# Designing a minibinder for a Nocardia DUF3558 protein

The binder covers a mixed surface on its target, a DUF3558 domain-containing protein from Nocardia. Strands present aromatic and acidic side chains, with an exposed loop on one flank and a helix bearing charged residues on another.

Target sequence: MPDDVITKIGFDPSTRKRGSDMIAEYSFLTCDFWNSNDETLQLDSGNISLDEDKQKYAGKFQSLSINGRDAIQVPQKTEADECAIDMRTKSGYFGVDIIVHTQGQLAGLKPCDHIVEAATALEPTIGKDN

The 87-residue minibinder meets this surface mainly through helix 3, helix 4 and the loop between them.

Starting design: RRLSEDEAKELYEKYSDFFDELFEEADLTTKEGARAFYEKFKNKVKEEEGLSDEQALQLFGVGLRHLLIAPDGMTQSQAKIVVRALQ

The predicted pose of the binder on its target:
């Protein structure tokens, strides 16, 4: 993920923490970033399809398009102050999660306020044919 | 040898209630709790089905994927803890 894209969406590239989460028939890649506003950006790429993701979050997601790519928005996906956009890929989905922690919450930051902007900036890095 | 896709699915169906019970009991806020979740499942299927360590891990992965797509199942944060505990 290019450093200039991470900086543009308000996160610190020097805080990059990479991970590979693989176990047998289940896999995904993760990358985390932090900023001084006490927010975490989590990027996830794996082998769960967007259709399966929609089933999991039935009744809780909103459909949208990001640069023409099919996507869903899911507020509070796993954490109290979390917002996510999951974008369709050939092998699964590419997830963009923003989590606002204590100091960010006290400063009035909301995780969904900039999630569309973040997803829009990141979508080109997925690849046109993906 | 690895289990075939059909073998893994059939075995998972046989053990899905046990797998779900273990998930409900597990402390998935710690690596120790996540490892205990895996070890209990692994020991059960190795004892009853004679699976190798590789086969037991494969079957566990089928279960994890099932929980991740289920509405009342495992969160992505929980899955990260579990997979990292086993690495």
């Amino acid at each position: 993920m290019p450093d200039d894209v991470i900086t543009k969406i308000g996160f610190d590239p020097s805080t990059r923490k990479r991970g590979s989460d693989m176990i047998a028939e289940y896999s995904f890649l993760t990358c985390d970033f932090w900023n001084s506003n006490d927010e975490t950006l989590q990027l996830d790429s794996g082998n769960i399809s967007l259709d399966e993701d929609k089933q999991k979050y039935a009744g809780k997601f909103q459909s949208l398009s990001i640069n023409g790519r099919d996507a869903i928005q899911v507020p509070q996906k796993t954490e109290a102050d979390e917002c996510a956009i999951d974008m369709r890929t050939k092998s699964g989905y590419f997830g963009v999660d923003i989590i606002v922690h204590t100091q960010g919450q006290l400063a009035g930051l909301k995780p969904c306020d900039h999630i569309v902007e973040a997803a829009t900036a990141l979508e080109p890095t997925i690849g046109k044919d993906n | 040898r690895r289990l075939s896709e059909d073998e893994a699915k059939e075995l998972y169906e046989k053990y899905s209630d046990f797998f779900d019970e273990l998930f409900e009991e597990a402390d998935l806020t710690t690596k120790e709790g996540a490892r205990a979740f895996y070890e209990k499942f692994k020991n059960k299927v190795k004892e009853e089905e004679g699976l190798s360590d590789e086969q037991a891990l494969q079957l566990f992965g089928v279960g994890l994927r099932h929980l991740l797509i289920a509405p009342d199942g495992m969160t992505q944060s929980q899955a990260k803890i579990v997979v990292r505990a086993l690495q």

All structures here are predicted, and every change in binding is a computational estimate rather than a measurement. Each variant is made from the running best, initially the starting design, and compared with it. Changes are always to the binder, and they carry forward only when a variant becomes the running best.

## The edges of the interface

Q: Binder I69 rests against target I48 and E52, while binder R84 forms a salt bridge with target D21 and a hydrogen bond with T30. What happens to binding with I69V and R84T?

A: It probably stays level. V69 keeps the same partners, whereas T84 has no lasting contact. The arginine's bonds seem dispensable in this pose.

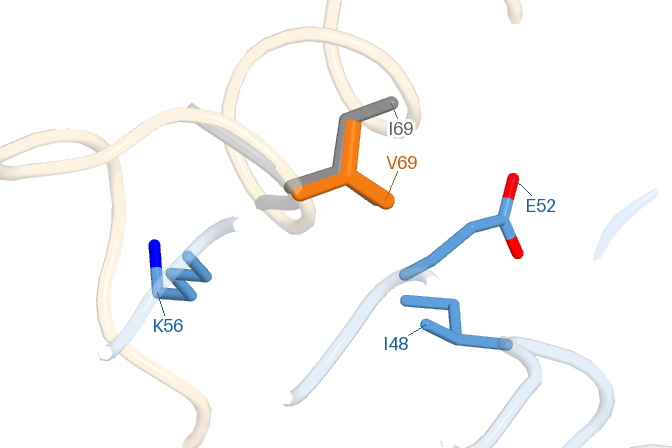
I69V beside target I48, E52 and K56, with the old side chain gray, the new one orange and target residues blue. Here and below, any dashes link polar atoms that lie close in one sampled model; only those that persist from model to model count as bonds in the text.

Q: The backbone of binder A70, in the loop, hydrogen-bonds to target K56. Is there reason to worry about A70L?

A: No, the prediction leaves binding about where it was. L70 keeps the bond, which presumably depends little on the side chain.

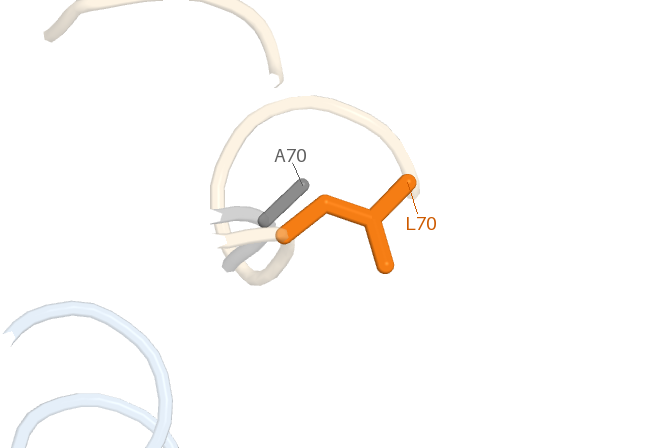
A70L, with no target residue near enough to draw.

Q: Binder M74, in the same loop, also bonds to target K56 through its backbone. Does M74Y outperform the running best?

A: No, it is predicted to underperform. The variant cannot be placed reliably on the target, so its contacts offer no explanation.

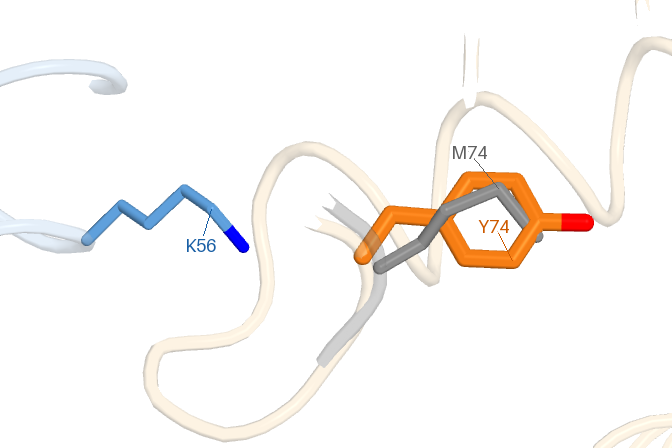
M74Y beside target K56.

## Helix 4 against the strands

Q: Binder K80 touches target F28 and T30 and forms a salt bridge with D44. Binder V83 lies against target D21, M22, I23 and Y26. What is the verdict on K80H with V83H?

A: Highly favourable: predicted binding rises sharply, and this becomes the running best. H80 nestles against target T30, D32, Q42 and L43, hydrogen-bonding to D32 and D44. H83 contacts target G19, M22, Y26, F28 and T30, with hydrogen bonds to Y26 and the backbones of S20 and F28. Histidine combines a flat ring with polar nitrogens, which probably suits this partly aromatic, partly polar surface. This variant alone cannot divide the credit.

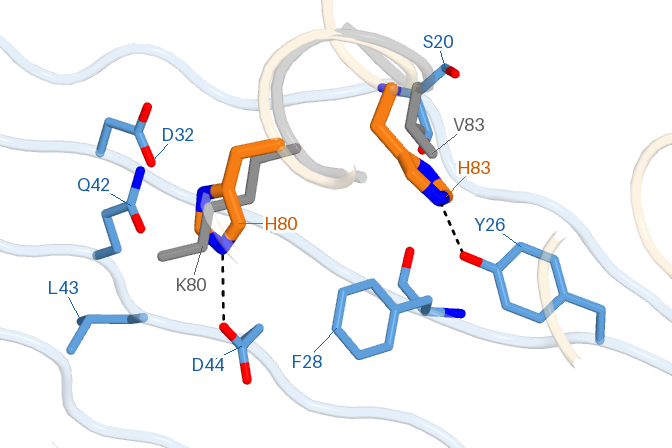
K80H and V83H among target S20, Y26, F28, D32 and D44, with the old binder laid onto the new pose.

## Helix 3 and the end of helix 4

Q: Binder L64 touches target M22 and Y26, and binder L86 also meets M22. How does binding respond to L64I with L86Y?

A: It probably holds steady. I64 retains both partners and Y86 adds target S20, but binder Q87 loses its hold on target R18 and G19. Gains and losses may cancel.

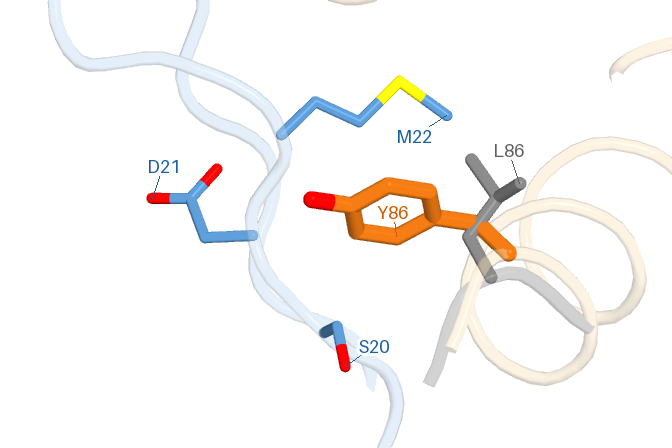
L86Y beside target S20, D21 and M22.

Q: Binder R65 lies along target Y26 and I48, bonds to the N47 backbone and forms a salt bridge with E52. Binder I69 touches target I48 and E52. Should R65L with I69Y cause concern?

A: Yes, binding is predicted to worsen greatly, and no dependable pose emerges. Leucine cannot supply arginine's polar bonds, and tyrosine may crowd its neighbours, so either change could be responsible.

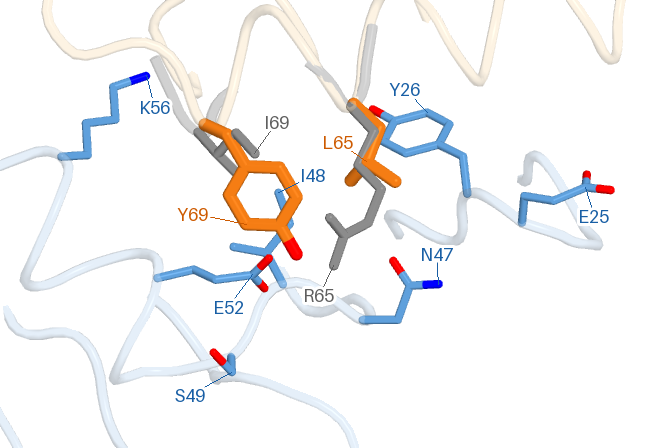
R65L and I69Y near target Y26, N47, I48 and E52, with the variant laid onto the earlier pose.

Q: Binder L68 sits among target Y26, F28 and I48, its backbone bonded to K56. Does L68W beat the running best?

A: No, it is expected to bind far worse, and its placement becomes uncertain. Tryptophan's double ring is probably too large for this hydrophobic niche.

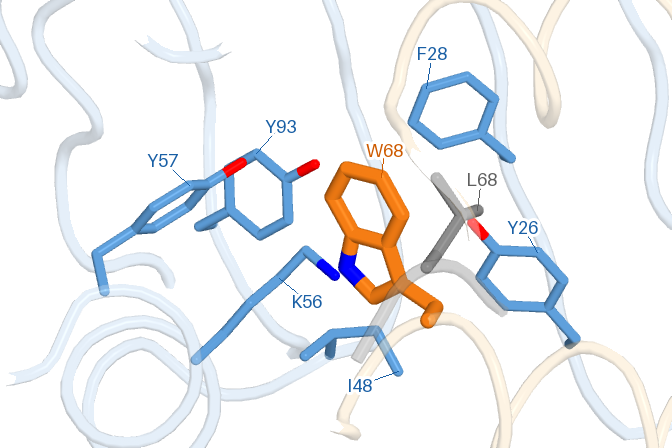
L68W among target Y26, F28, I48 and K56.

Q: Binder L64 contacts target M22 and Y26, while binder H83 bonds to target S20, Y26 and F28. How would you judge L64Y with H83V?

A: Very unfavourable: computed binding drops steeply. The binder shifts, leaving Y64 against target I23, and V83 against target D21 and I23. Losing the histidine's bonds is a plausible cause, although the larger residue at 64 may contribute.

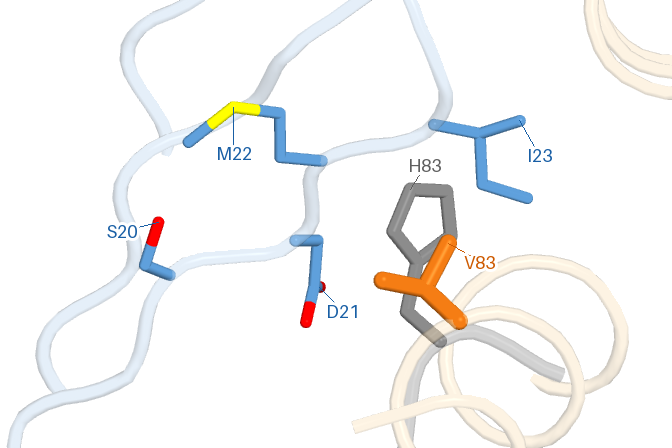
H83V near target S20, D21, M22 and I23, with the old binder laid onto the new pose.

Q: Binder F60, in helix 3, only grazes target M22. What happens to binding with F60E?

A: It probably deteriorates severely, and the model finds no convincing arrangement. So slight a contact does not explain the loss. Perhaps the ring supports the binder's own hydrophobic packing, which a charge would disrupt.

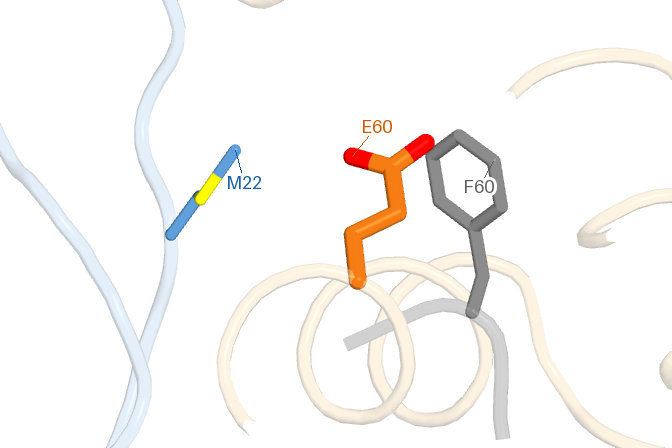
F60E beside target M22.

Q: F60Y alters the same binder ring that brushes target M22. Is binding at risk?

A: Yes, it is predicted to weaken. Y60 meets target I23, while binder L57 and L64 lose target M22 and binder L68 loses target F28. Even an added hydroxyl may unsettle the packing at a position that seems to prefer a nonpolar side chain.

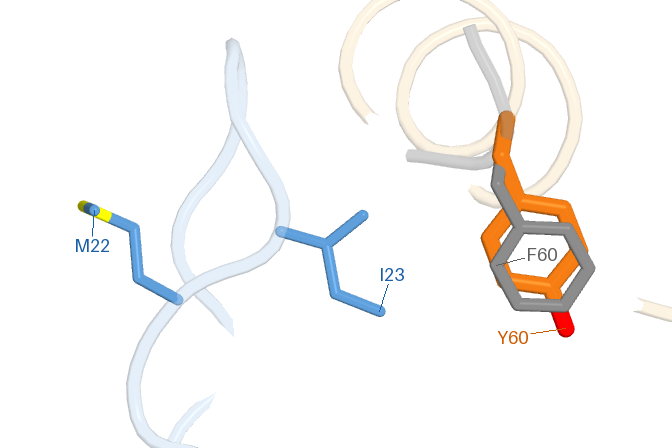
F60Y beside target M22 and I23.

Q: Binder R84 now touches target K17 and forms a salt bridge with D32, while binder L86 rests on target M22. Does R84Q with L86S outperform the running best?

A: No, modelled binding is weaker. Q84 touches target G19 and bonds to T30 and the K17 backbone, while S86 only skims target S20 and M22. The cost may lie in losing the D32 charge pair, the leucine's packing or both.

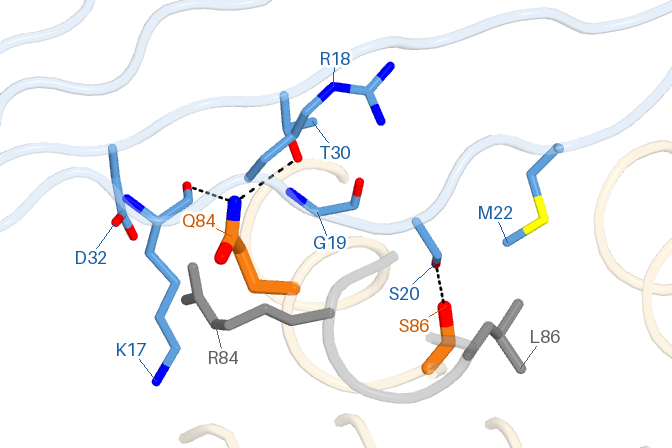
R84Q and L86S near target K17, G19, S20, M22, T30 and D32.

## Helix 2, outside the contact surface

Q: Binder K31 makes no sustained contact with the target. What verdict does K31E earn?

A: Favourable: predicted binding goes up, and the variant becomes the running best. E31 has no sustained contact either, so the contacts do not explain the gain. The charge reversal might help the binder's fold or its longer-range electrostatics.

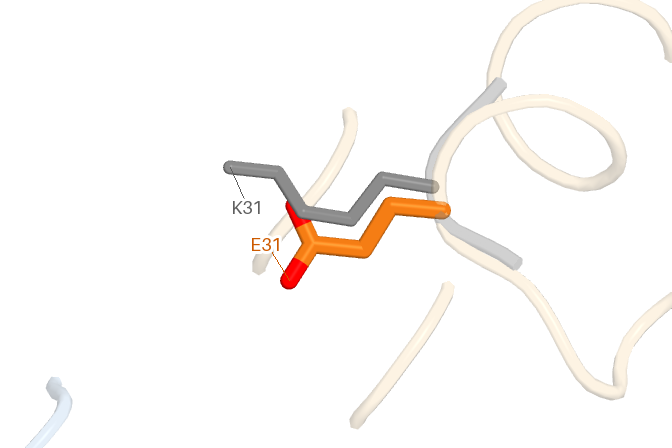
K31E, with no target residue close enough to show.

## The connecting loop and its flanking helices

Q: Binder H80 lies against target T30, D32, Q42 and L43, bonding to D32 and D44. What does H80K alone do to binding?

A: It probably weakens greatly. K80 touches target T30 and bonds to Q42, but lacks the ring's broader packing and its bonds to the aspartates. This reversal suggests that H80 matters in its own right.

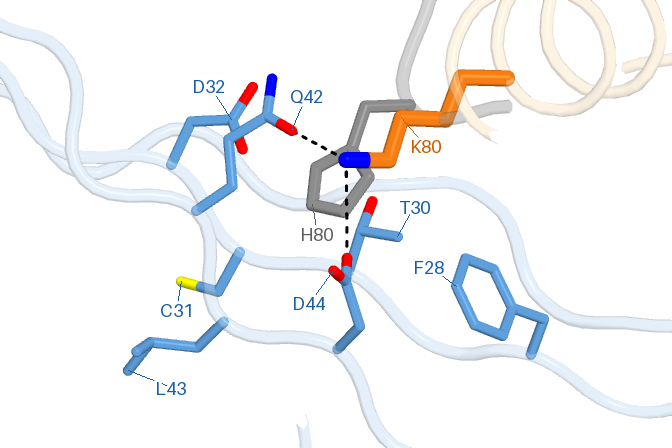
H80K among target T30, D32, Q42, L43 and D44.

Q: Binder T75, in the loop, touches target T78. Is there reason to worry about T75E?

A: No, it is expected to enhance binding, and it joins the running best. E75 hydrogen-bonds to target Y57 and lies against K77, while the backbones of binder L67 and A70 gain bonds to target K56. A longer, negative side chain probably suits this lysine-bearing edge.

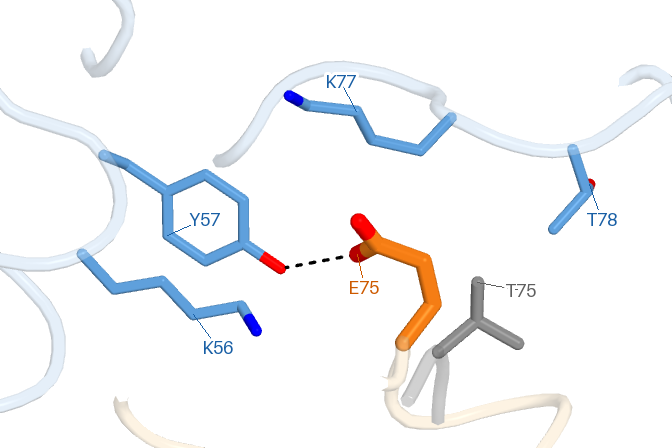
T75E near target K56, Y57, K77 and T78.

Q: With E75 in place, binder H80 still bonds to target D32 and D44 and covers their neighbours. Does H80K outperform this running best?

A: No, it is predicted to fall far short. K80 touches target T30 and forms salt bridges with both aspartates, yet the pose shifts. Matching charge apparently cannot replace the histidine's fit.

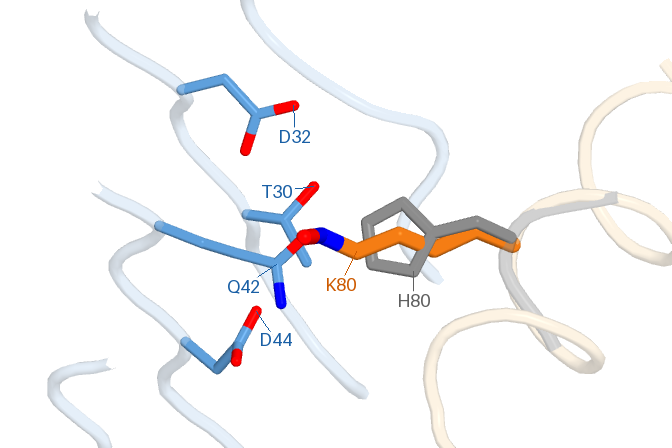
H80K near target T30, D32, Q42 and D44, with the old binder laid onto the new pose.

Q: Binder L68 occupies the niche formed by target Y26, F28 and I48. What is the verdict on L68F?

A: Strongly unfavourable: computed binding falls a long way. F68 touches target Y26, I48 and K56 but loses F28, and binder E75 loses its bond to target Y57. As with tryptophan, an aromatic ring seems to fit poorly where the smaller leucine sits.

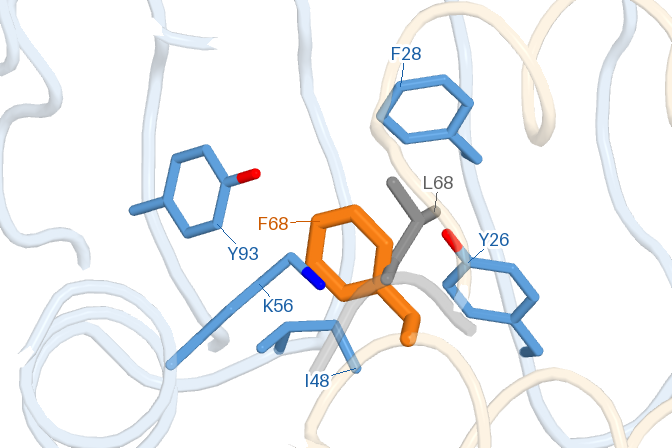
L68F among target Y26, F28, I48, K56 and Y93.

Q: Binder Q76, at the start of helix 4, hydrogen-bonds to target D44 and D86 and touches Y93. What happens to binding with Q76A?

A: It probably stays level. A76 only brushes target F28 and D44, while binder E75 gains packing against target Y57. Glutamine's bonds may do little more than repay the cost of shedding water.

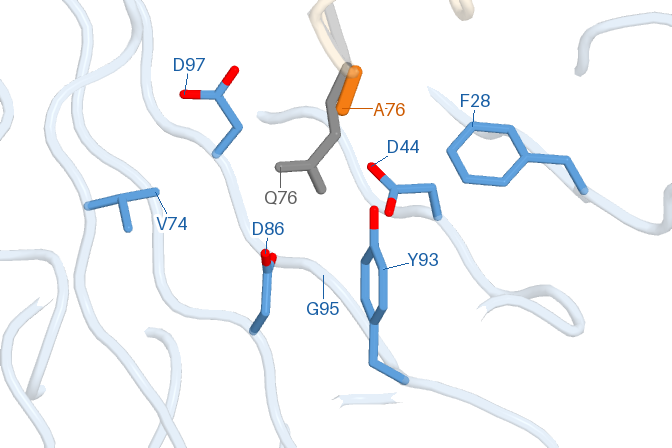
Q76A near target F28, D44, D86 and Y93.

Q: Binder E75 bonds to target Y57 and rests against K77. Should E75K cause concern?

A: Yes, binding is predicted to become much worse. K75 finds no stable partner. Repulsion from target K56 and K77 is a likely reason, consistent with glutamate's advantage over threonine here.

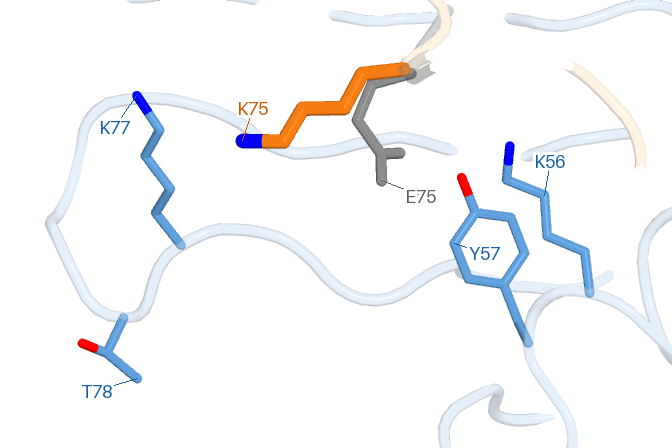
E75K near target K56, Y57, K77 and T78.

Q: Binder Q76 still reaches target D44, D86 and Y93. Does Q76H beat the running best?

A: No, it is expected to underperform. H76 touches and hydrogen-bonds to target Y93 and D97. Alanine gives up the glutamine's bonds without a clear penalty, so the difficulty may be accommodating a rigid ring.

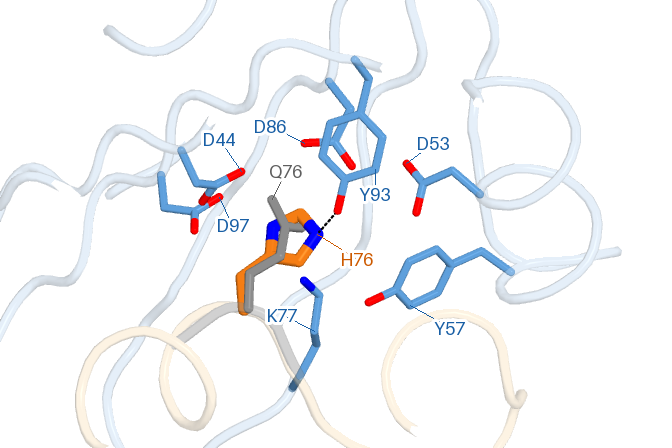
Q76H near target D44, D86, Y93 and D97.

## The whole interface

The overall best design carries K31E, T75E, K80H and V83H. Its interface is modelled with confidence, and it is predicted to bind far better than the starting design.

Final design: RRLSEDEAKELYEKYSDFFDELFEEADLTTEEGARAFYEKFKNKVKEEEGLSDEQALQLFGVGLRHLLIAPDGMEQSQAHIVHRALQ

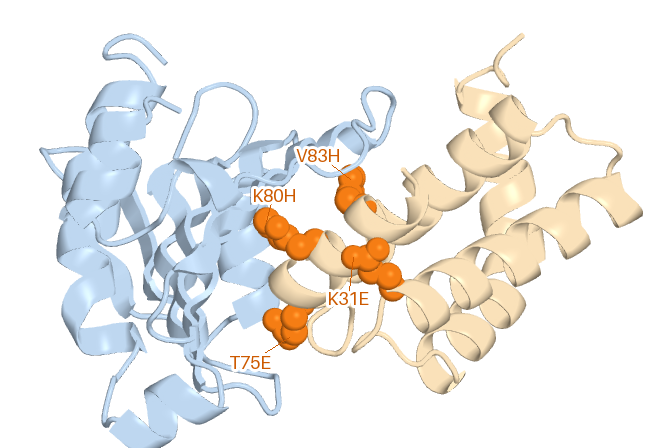
The final complex, with the target pale blue, the binder pale orange and side chains that differ from the start as orange spheres.

The predictions favour a binder with histidine at 80, against target D32 and D44, and at 83, between target S20, Y26 and F28, although position 83 is never tested alone. They also favour leucine at binder position 68 for the hydrophobic niche, and glutamate at 75 beside target Y57 and K77. Phenylalanine at binder position 60 and glutamate at 31 seem to help indirectly. Paired changes suggest, less firmly, keeping binder R65 and R84, a branched aliphatic residue at 69 and a large side chain at 86.

Binder position 70 tolerates leucine, and 76 tolerates alanine. The predictions argue against lysine at 75 or 80, aromatic bulk at 68, added polarity at 60, tyrosine at 74 and histidine at 76.